# Fitting a minibinder to a bacterial DUF4367 domain

A tryptophan on one of the target's helices marks the edge of this binding site. Beside it lies a β-sheet surface of aromatic residues and glycines, bordered by charged loops. The target is a bacterial DUF4367 domain-containing protein, and its partner is a 67-residue minibinder.

Target sequence: MKSVRLFFWGLGVGLLGIGIGTISAQAEPAPLFAPILPEIREKLPQGLQMRLPATLPERPETLYPFVKANDRGLQVYLAIDAECDRPSCSVGGASVFTQTGFASWQRKLENAEAIALPNGIQGYYLKLGEGEDADHYVIWQQDGAGYVIGTDSRNTERQELVQIAASMVSEPPIR

Starting binder: DEYIRLDDVALFMLQFGLNRYLRDNGLDVYDDDYDDDDDDDDDYYYYLAQKNGIDFREFARKNVLPV

This is the structural model for those sequences.
């Protein structure tokens, strides 16, 4: 029984594979960021890559993203009011900084709590203030840029904030 | 005393602490009349804190960062 050399099955598969190869490894940020993606691309300093999380914790209130940028970085803020575009309306944010914009923080992070992020990246957890009035942050460096996320610890637990940072580390940057 | 320029990362962090304090105490959280025509937001936060009777330098030293 020497039967079967099935060479021709490869031909049919080759034709079907062409369409699949067009799926790009694009970032899929949480839906609330969709309105600001064009502004991020326009305002992002040359040589920086913005990262955004794929998911956020469910919240009862609607949050409204807005962007601020300069030649040292870009910040995304989450406002509680759709008509406010000032940081004073924000309850949290995500940011990227050039090495120049981040330069003073190497020494400040010497005493911060180190945490493990995906892809072998070491991050830092920082709690500023006391008790329920504290803010907390995750800070890391990736691909030559500094990243900071932060929020009020009353609204986002430490583990949730770390998971948001981990999502940002793992997702492709915004292009 | 004199104006102290905080770095961009420090300002990003201090904003949320000041904003939370103002909201929790029922104080003004923004002022549409403030002329903010440059990229440096720390002048705004000195103004906002002072408007609410807060020494922003002392707030920063006490709550977030050394000055």
């Amino acid at each position: 029984m020497k039967s079967v050399r099935l060479f021709f099955w490869g031909l049919g598969v080759g034709l079907l594979g062409i369409g699949i190869g067009t799926i790009s490894a694009q970032a899929e940020p949480a839906p609330l960021f969709a309105p600001i993606l064009p502004e991020i691309r326009e305002k992002l300093p040359q040589g920086l890559q913005m990262r955004l999380p794929a998911t956020l914790p469910e919240r009862p209130e609607t949050l409204y993203p807005f962007v601020k940028a300069n030649d040292r970085g870009l910040q995304v803020y989450l406002a509680i009011d759709a008509e406010c575009d000032r940081p004073s309306c924000s309850v949290g944010g995500a940011s990227v900084f050039t090495q120049t914009g981040f330069a003073s923080w190497q020494r400040k992070l010497e005493n911060a709590e180190a945490i493990a992020l995906p892809n072998g990246i070491q991050g830092y957890y920082l709690k500023l203030g006391e008790g329920e009035d504290a803010d907390h942050y995750v800070i890391w460096q990736q691909d030559g840029a500094g990243y900071v996320i932060g929020t009020d610890s009353r609204n986002t637990e430490r583990q949730e904030l770390v998971q948001i940072a981990a999502s940002m580390v793992s997702e492709p940057p915004i292009r | 005393d004199e104006y102290i320029r905080l770095d961009d990362v420090a300002l990003f962090m201090l904003q949320f602490g000041l904003n939370r304090y103002l909201r929790d105490n029922g104080l003004d959280v923004y002022d549409d009349d403030y002329d903010d025509d440059d990229d440096d937001d720390d002048d705004y936060y000195y103004y906002l804190a002072q408007k609410n009777g807060i020494d922003f330098r002392e707030f920063a030293r006490k709550n977030v960062l050394p000055v």

All structures and outcomes here are computer predictions, with binding judged by a model's score for the interface and never measured.

The binder's first helix lies across the sheet. Its V9 and M13 meet the target's tryptophan, W105, while its F12 and F16 rest against the target's Y77 and nearby glycines. Each round makes substitutions in the current lead, the best design so far, and is compared with it.

## The first helix and the target's R86–S88 loop

Round 1 tries V9→Y/V29→T, and the variant is expected to be a weaker binder. The model cannot place it reliably, so the starting design stays. Binder V9 sits among the target's F97, F102 and W105, where a tyrosine may be too bulky. The change at binder V29, whose backbone hydrogen-bonds to target S88, could also contribute.

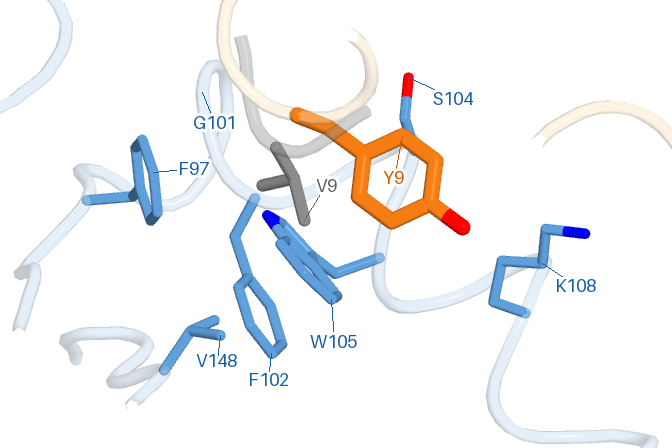
V9→Y beside target F97, F102 and W105, with the old side chain in gray, the new one in orange and target residues in blue. Here and below, any dashes link polar atoms that lie close in one sampled model; the text counts only contacts that most of the models share.

Round 2, Q15→K/G17→A/Y30→E, is far superior by the score and becomes the current lead. Binder Y30 only lay against target R86, whereas the glutamate contacts R86, P87 and S88 and hydrogen-bonds to both the side chain and backbone of S88. Binder K15 keeps the glutamine's hydrogen bond to target Y77. Binder A17 loses a backbone bond to target D135, although alanine generally favors a helix more than glycine does. The new bonds to the loop are a plausible source of the gain, but no substitution is isolated.

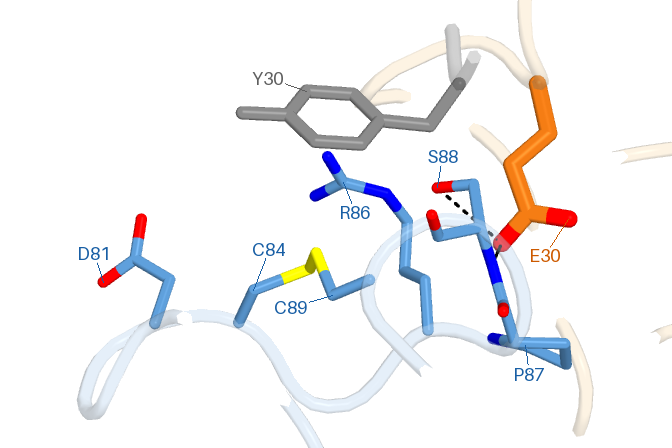
Y30→E next to target R86, P87 and S88.

Round 3 combines D7→Q/D24→E/E30→L/K62→W and is expected to bind far more weakly, with no dependable docking arrangement. It is discarded. In the current lead, binder D7 forms a salt bridge with target K108 and hydrogen-bonds to S104 and W105. Glutamine lacks the charge for that bridge, and leucine at position 30 has no side-chain group to bond with target S88. Either loss could matter, as could the other two changes.

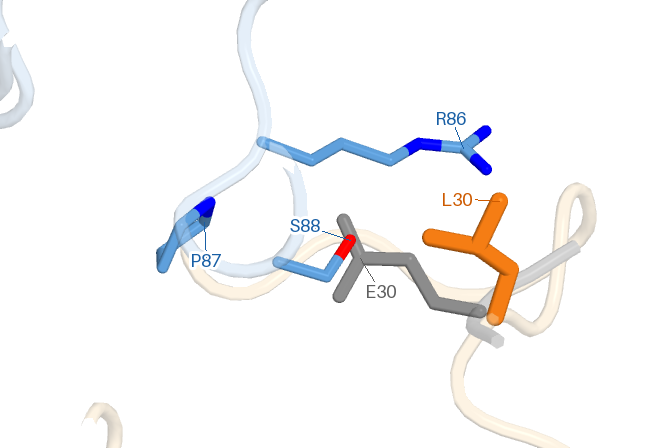
E30→L against the target's R86, P87 and S88.

In round 4, K15→M alone proves far inferior by the score, and the lysine stays. Methionine lies against target Y77 and P87 but gives up the hydrogen bond to Y77. Binder R23 and E30 also lose their bonds to the backbone of target S88. This suggests that a polar tip at position 15 suits the site and helps seat the binder against the loop.

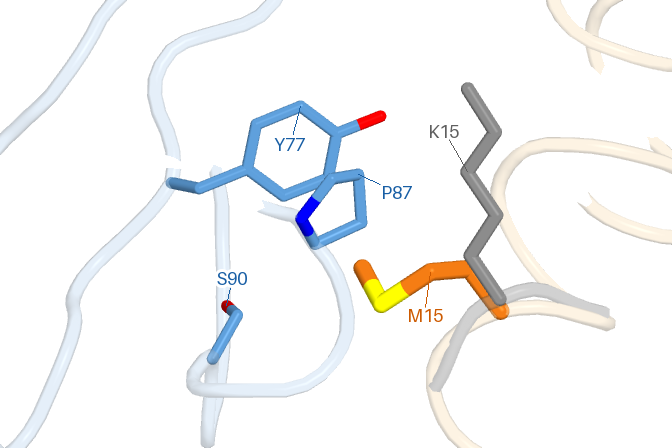
K15→M near target Y77, P87 and S90.

Round 5 makes Y45→V in the binder's third helix, giving what is expected to be a weaker binder, so the tyrosine is retained. Y45 only grazes target P87, and valine makes no lasting contact. Yet binder E30 loses some of its hold on target P87 and S88. The large ring may support the part of the binder that faces this loop.

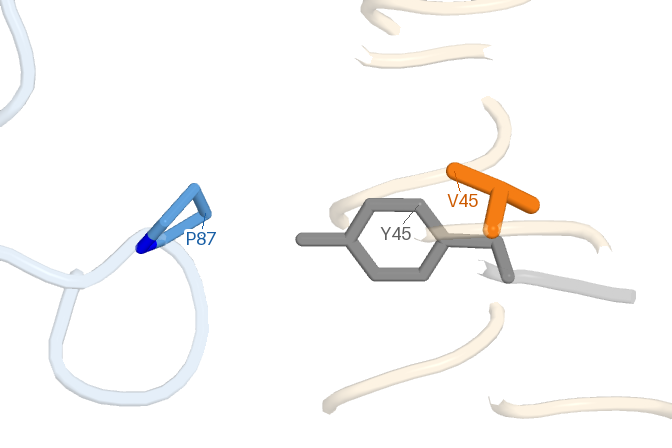
Y45→V with target P87.

## The target's helix and central sheet

Round 6, V9→I/N19→M/D31→L/P66→A, is inferior by the score and is set aside. Binder I9 still meets target F97, F102 and W105 but loses valine's contact with V148. Binder M19 rests on target S88 as the asparagine did, L31 makes no lasting contact, and A66 gives up proline's contacts with target W105 and K108. Binder E30 also loses both hydrogen bonds to target S88. The cost cannot be assigned to any one substitution.

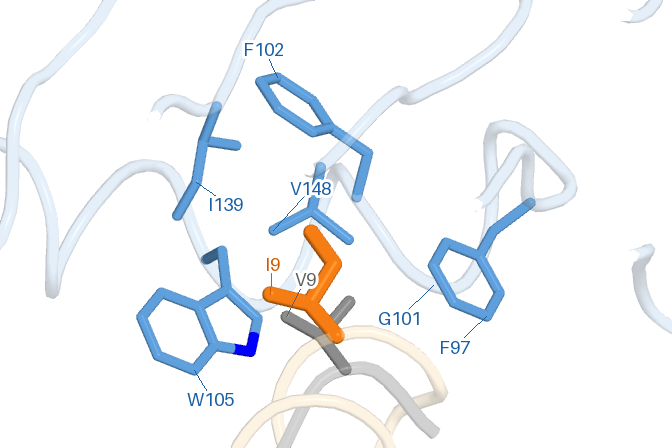
V9→I among target F97, F102, W105 and V148.

With A10→E, round 7 yields a design that is expected to be a stronger binder, and it takes over as the current lead. The alanine hardly reached target W105. Glutamate lays its longer side chain against that ring and forms a salt bridge with target K108. Since this is the only substitution, the gain is its own, probably because one residue complements both an aromatic surface and a positive charge.

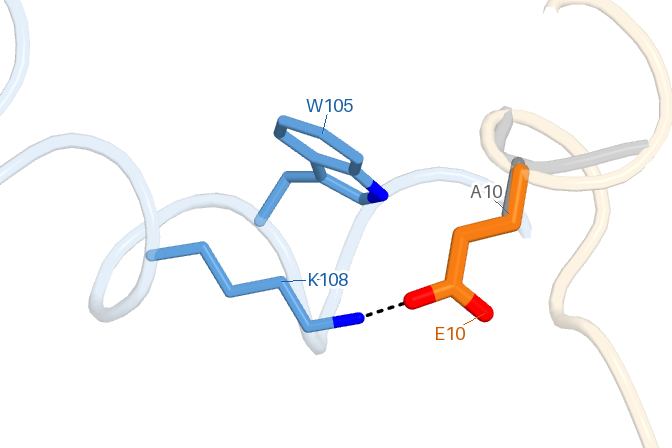
A10→E beside target W105 and K108.

Round 8 tests E10→L/F16→A/D24→S/E30→D, which is far inferior by the score and has no reliable placement. The current lead stands. The substitutions remove the charges that pair binder E10 with target K108 and binder D24 with target R154. They also strip away the ring covering target Y77 and G92 and shorten the acid that reaches target R86 and S88. The combined loss says little about each part.

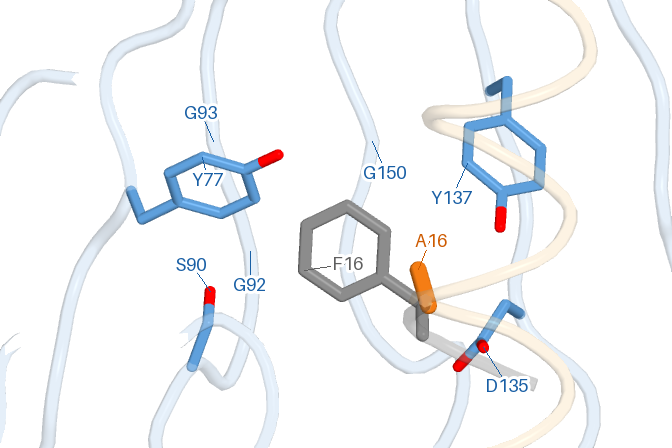
F16→A over target Y77, G92 and G150.

Round 9 brings F16→L/N19→F. The result is expected to bind more strongly and becomes the current lead. Binder L16 keeps the contacts with target Y77 and G92 and adds G150. Glycines leave the sheet's backbone exposed, and a branched hydrocarbon may cover this patch more snugly than a flat ring. Binder F19 spans target P87 and S88, where asparagine lay only against S88, and aromatic rings often pair well with proline. Either change, or both, may be responsible.

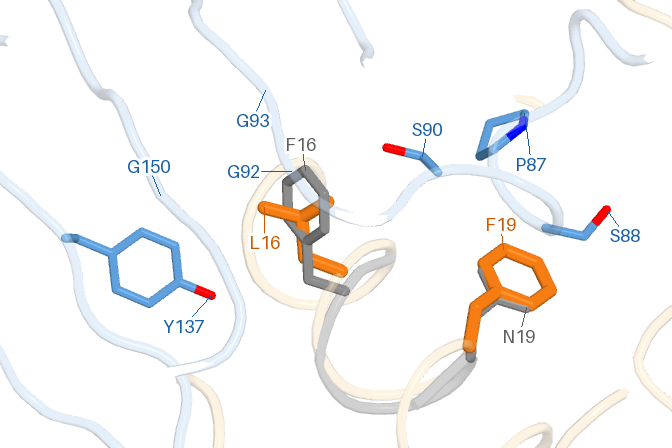
F16→L/N19→F with target G92, G150, P87 and S88.

## The charged rim and the hydrophobic center

Round 10, R20→Y/D39→F, is expected to be a far weaker binder and is dropped; the model finds no convincing complex. In the current lead, binder R20 forms a salt bridge with target D135, hydrogen-bonds to the backbone of D133 and lies against D152. Tyrosine offers this acidic patch no positive charge, a likely cost. However, the simultaneous replacement of binder D39, beside target P87, leaves the cause uncertain.

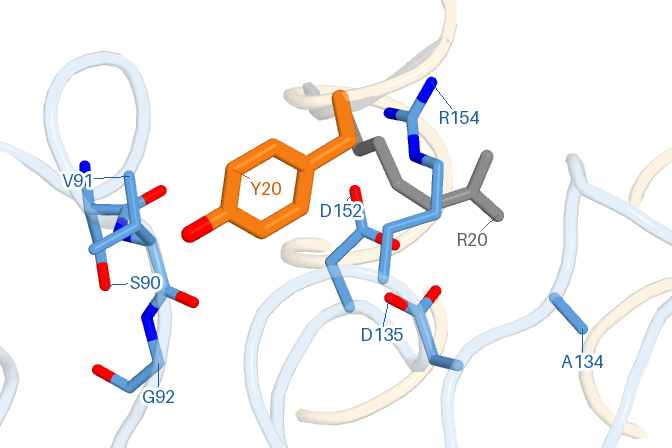
R20→Y near target D135, D152 and R154, with the variant laid onto the earlier design's pose.

The substitutions of round 11, V9→T/L16→T/D24→E, leave the design far inferior by the score, without a trustworthy binding position. None is kept. Threonine puts a hydroxyl into two nonpolar contacts, one against target F97, F102 and W105 and the other against Y77, G92 and G150. Burying polar groups without partners is usually costly. Lengthening binder D24, between target R154 and two target aspartates, may add to the problem.

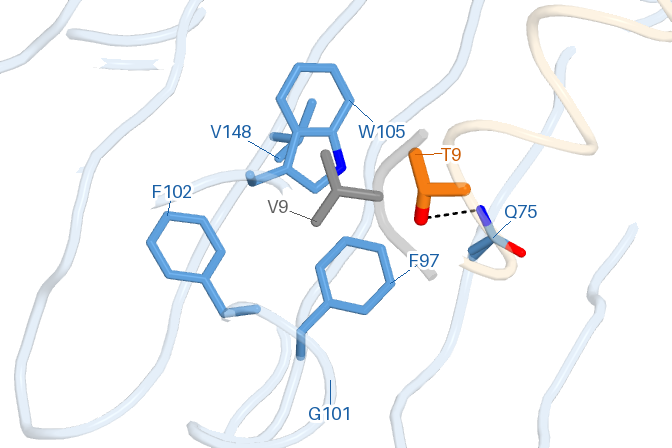
V9→T among target F97, F102, W105 and V148.

Round 12 introduces M13→F/L65→V and is about level by the score, so the current lead is unchanged. Binder F13 preserves methionine's contacts with target W105 and Y137 and also reaches L126, L128 and V148. Position 65 has no lasting target contact with either side chain. There appears to be room for a ring at position 13, but the contacts do not explain why the wider coverage brings no gain.

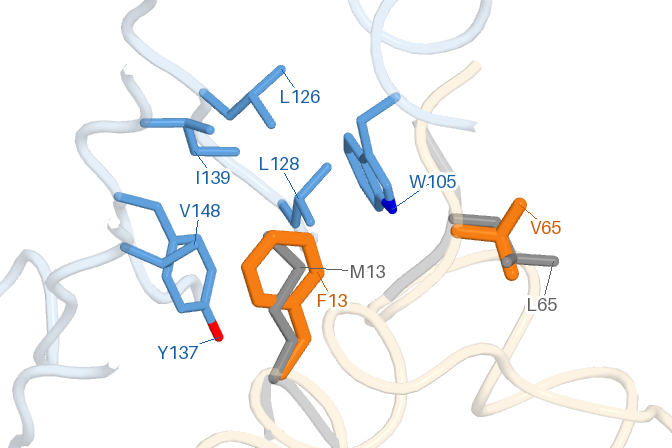
M13→F/L65→V with target W105, L126, L128 and Y137.

Round 13, N25→R/D32→E/D39→E/P66→A, is superior by the score, and all four substitutions are carried forward. Binder N25 had no lasting target contact, but arginine forms a salt bridge with target D133, which binder R20 now bridges too. Binder E39 keeps its contact with target P87 and pairs with K68. Binder E32 stays clear of the target, while A66 leaves target W105 and binder V67 comes to rest on it. Better charge pairing at the rim is a reasonable explanation, though the substitutions are not separated.

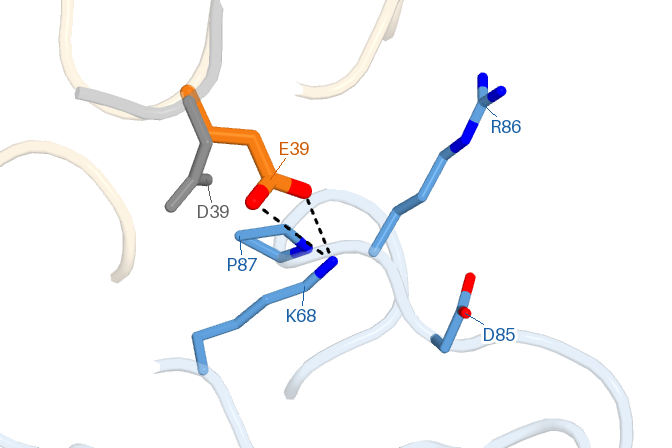
D39→E near target K68, R86 and P87.

## The binder's loops and the sheet beneath its helix

For round 14, D28→P/E58→D, binding is expected to be essentially unchanged, and the variant is not adopted. Neither position, one in a binder loop and the other in its fourth helix, makes lasting target contact before or after. That fits the neutral result.

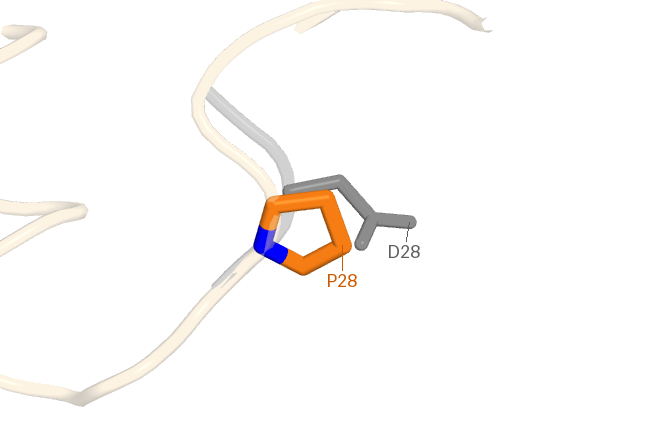
D28→P, with no target residue close enough to be drawn.

Round 15 applies E10→S/L16→D/E30→K/N63→M. The variant is expected to be a far weaker binder, cannot be docked with confidence and is rejected. Serine gives up the bridge to target K108, aspartate puts a charge on the nonpolar patch at target Y77, G92 and G150, and lysine faces target R86 with a like charge. Binder N63 only brushed the target. Any of the first three changes could plausibly be damaging.

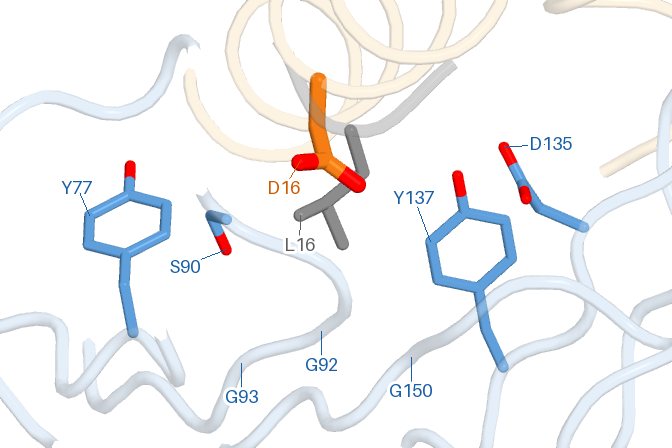
L16→D over target Y77, G92 and G150, with the variant laid onto the earlier design's pose.

In round 16, V67→I is about equal by the score, and valine remains. This C-terminal binder residue touches target W105, K108 and L126 as valine, but only W105 as isoleucine. The lost contacts seem to matter little.

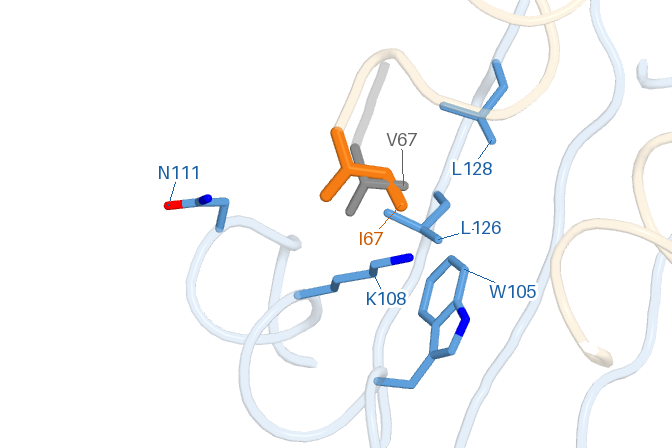
V67→I near target W105, K108 and L126.

## The complete interface

The best design comes from round 13 and accumulates the substitutions of rounds 2, 7, 9 and 13. It is expected to be a far stronger binder than the starting design, and the model is confident in its interface.

Final binder: DEYIRLDDVELFMLKLALFRYLRDRGLDVEDEDYDDDDEDDDDYYYYLAQKNGIDFREFARKNVLAV

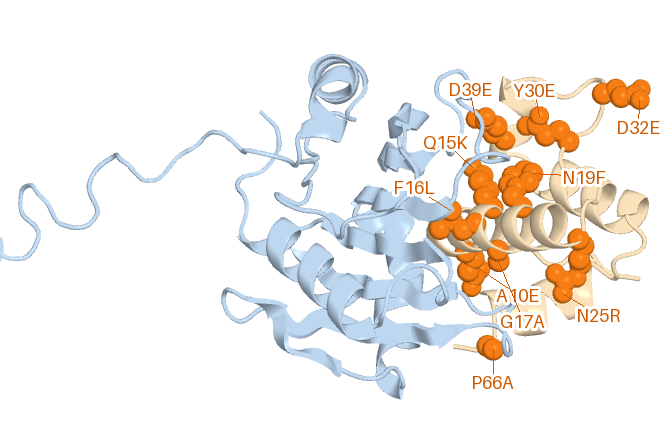
The whole final complex, with the target in pale blue, the binder in pale orange and side chains that differ from the start as orange spheres.

The predictions favor a helix with a nonpolar face on the target's sheet. Binder position 9 does best as valine against target F97, F102 and W105, although its alternatives appear only alongside other changes. Binder F12, never varied, covers target Y77 and G93. Position 13 accepts methionine or phenylalanine, and leucine at 16 with phenylalanine at 19 suits the glycine patch and neighboring target P87.

Around that center, the predictions favor complementary charges: binder D7 and E10 for target K108, D8 for target R72, R20 and R25 for the target's D133–D135 loop, D24 for target R154, E30 for target R86 and S88, and E39 for target K68. Single substitutions give the clearest support, pointing to glutamate at 10, lysine over methionine at 15 and tyrosine over valine at 45. The hydrogen bond from binder K15 to target Y77 is absent in the final model, so that bond alone may not explain the preference.

The predictions argue against polar residues at binder positions 9 and 16, shrinking 16 to alanine, replacing E30 and removing the charge of R20. Each of these warnings rests on combined substitutions, so it is less certain than the evidence from a single change.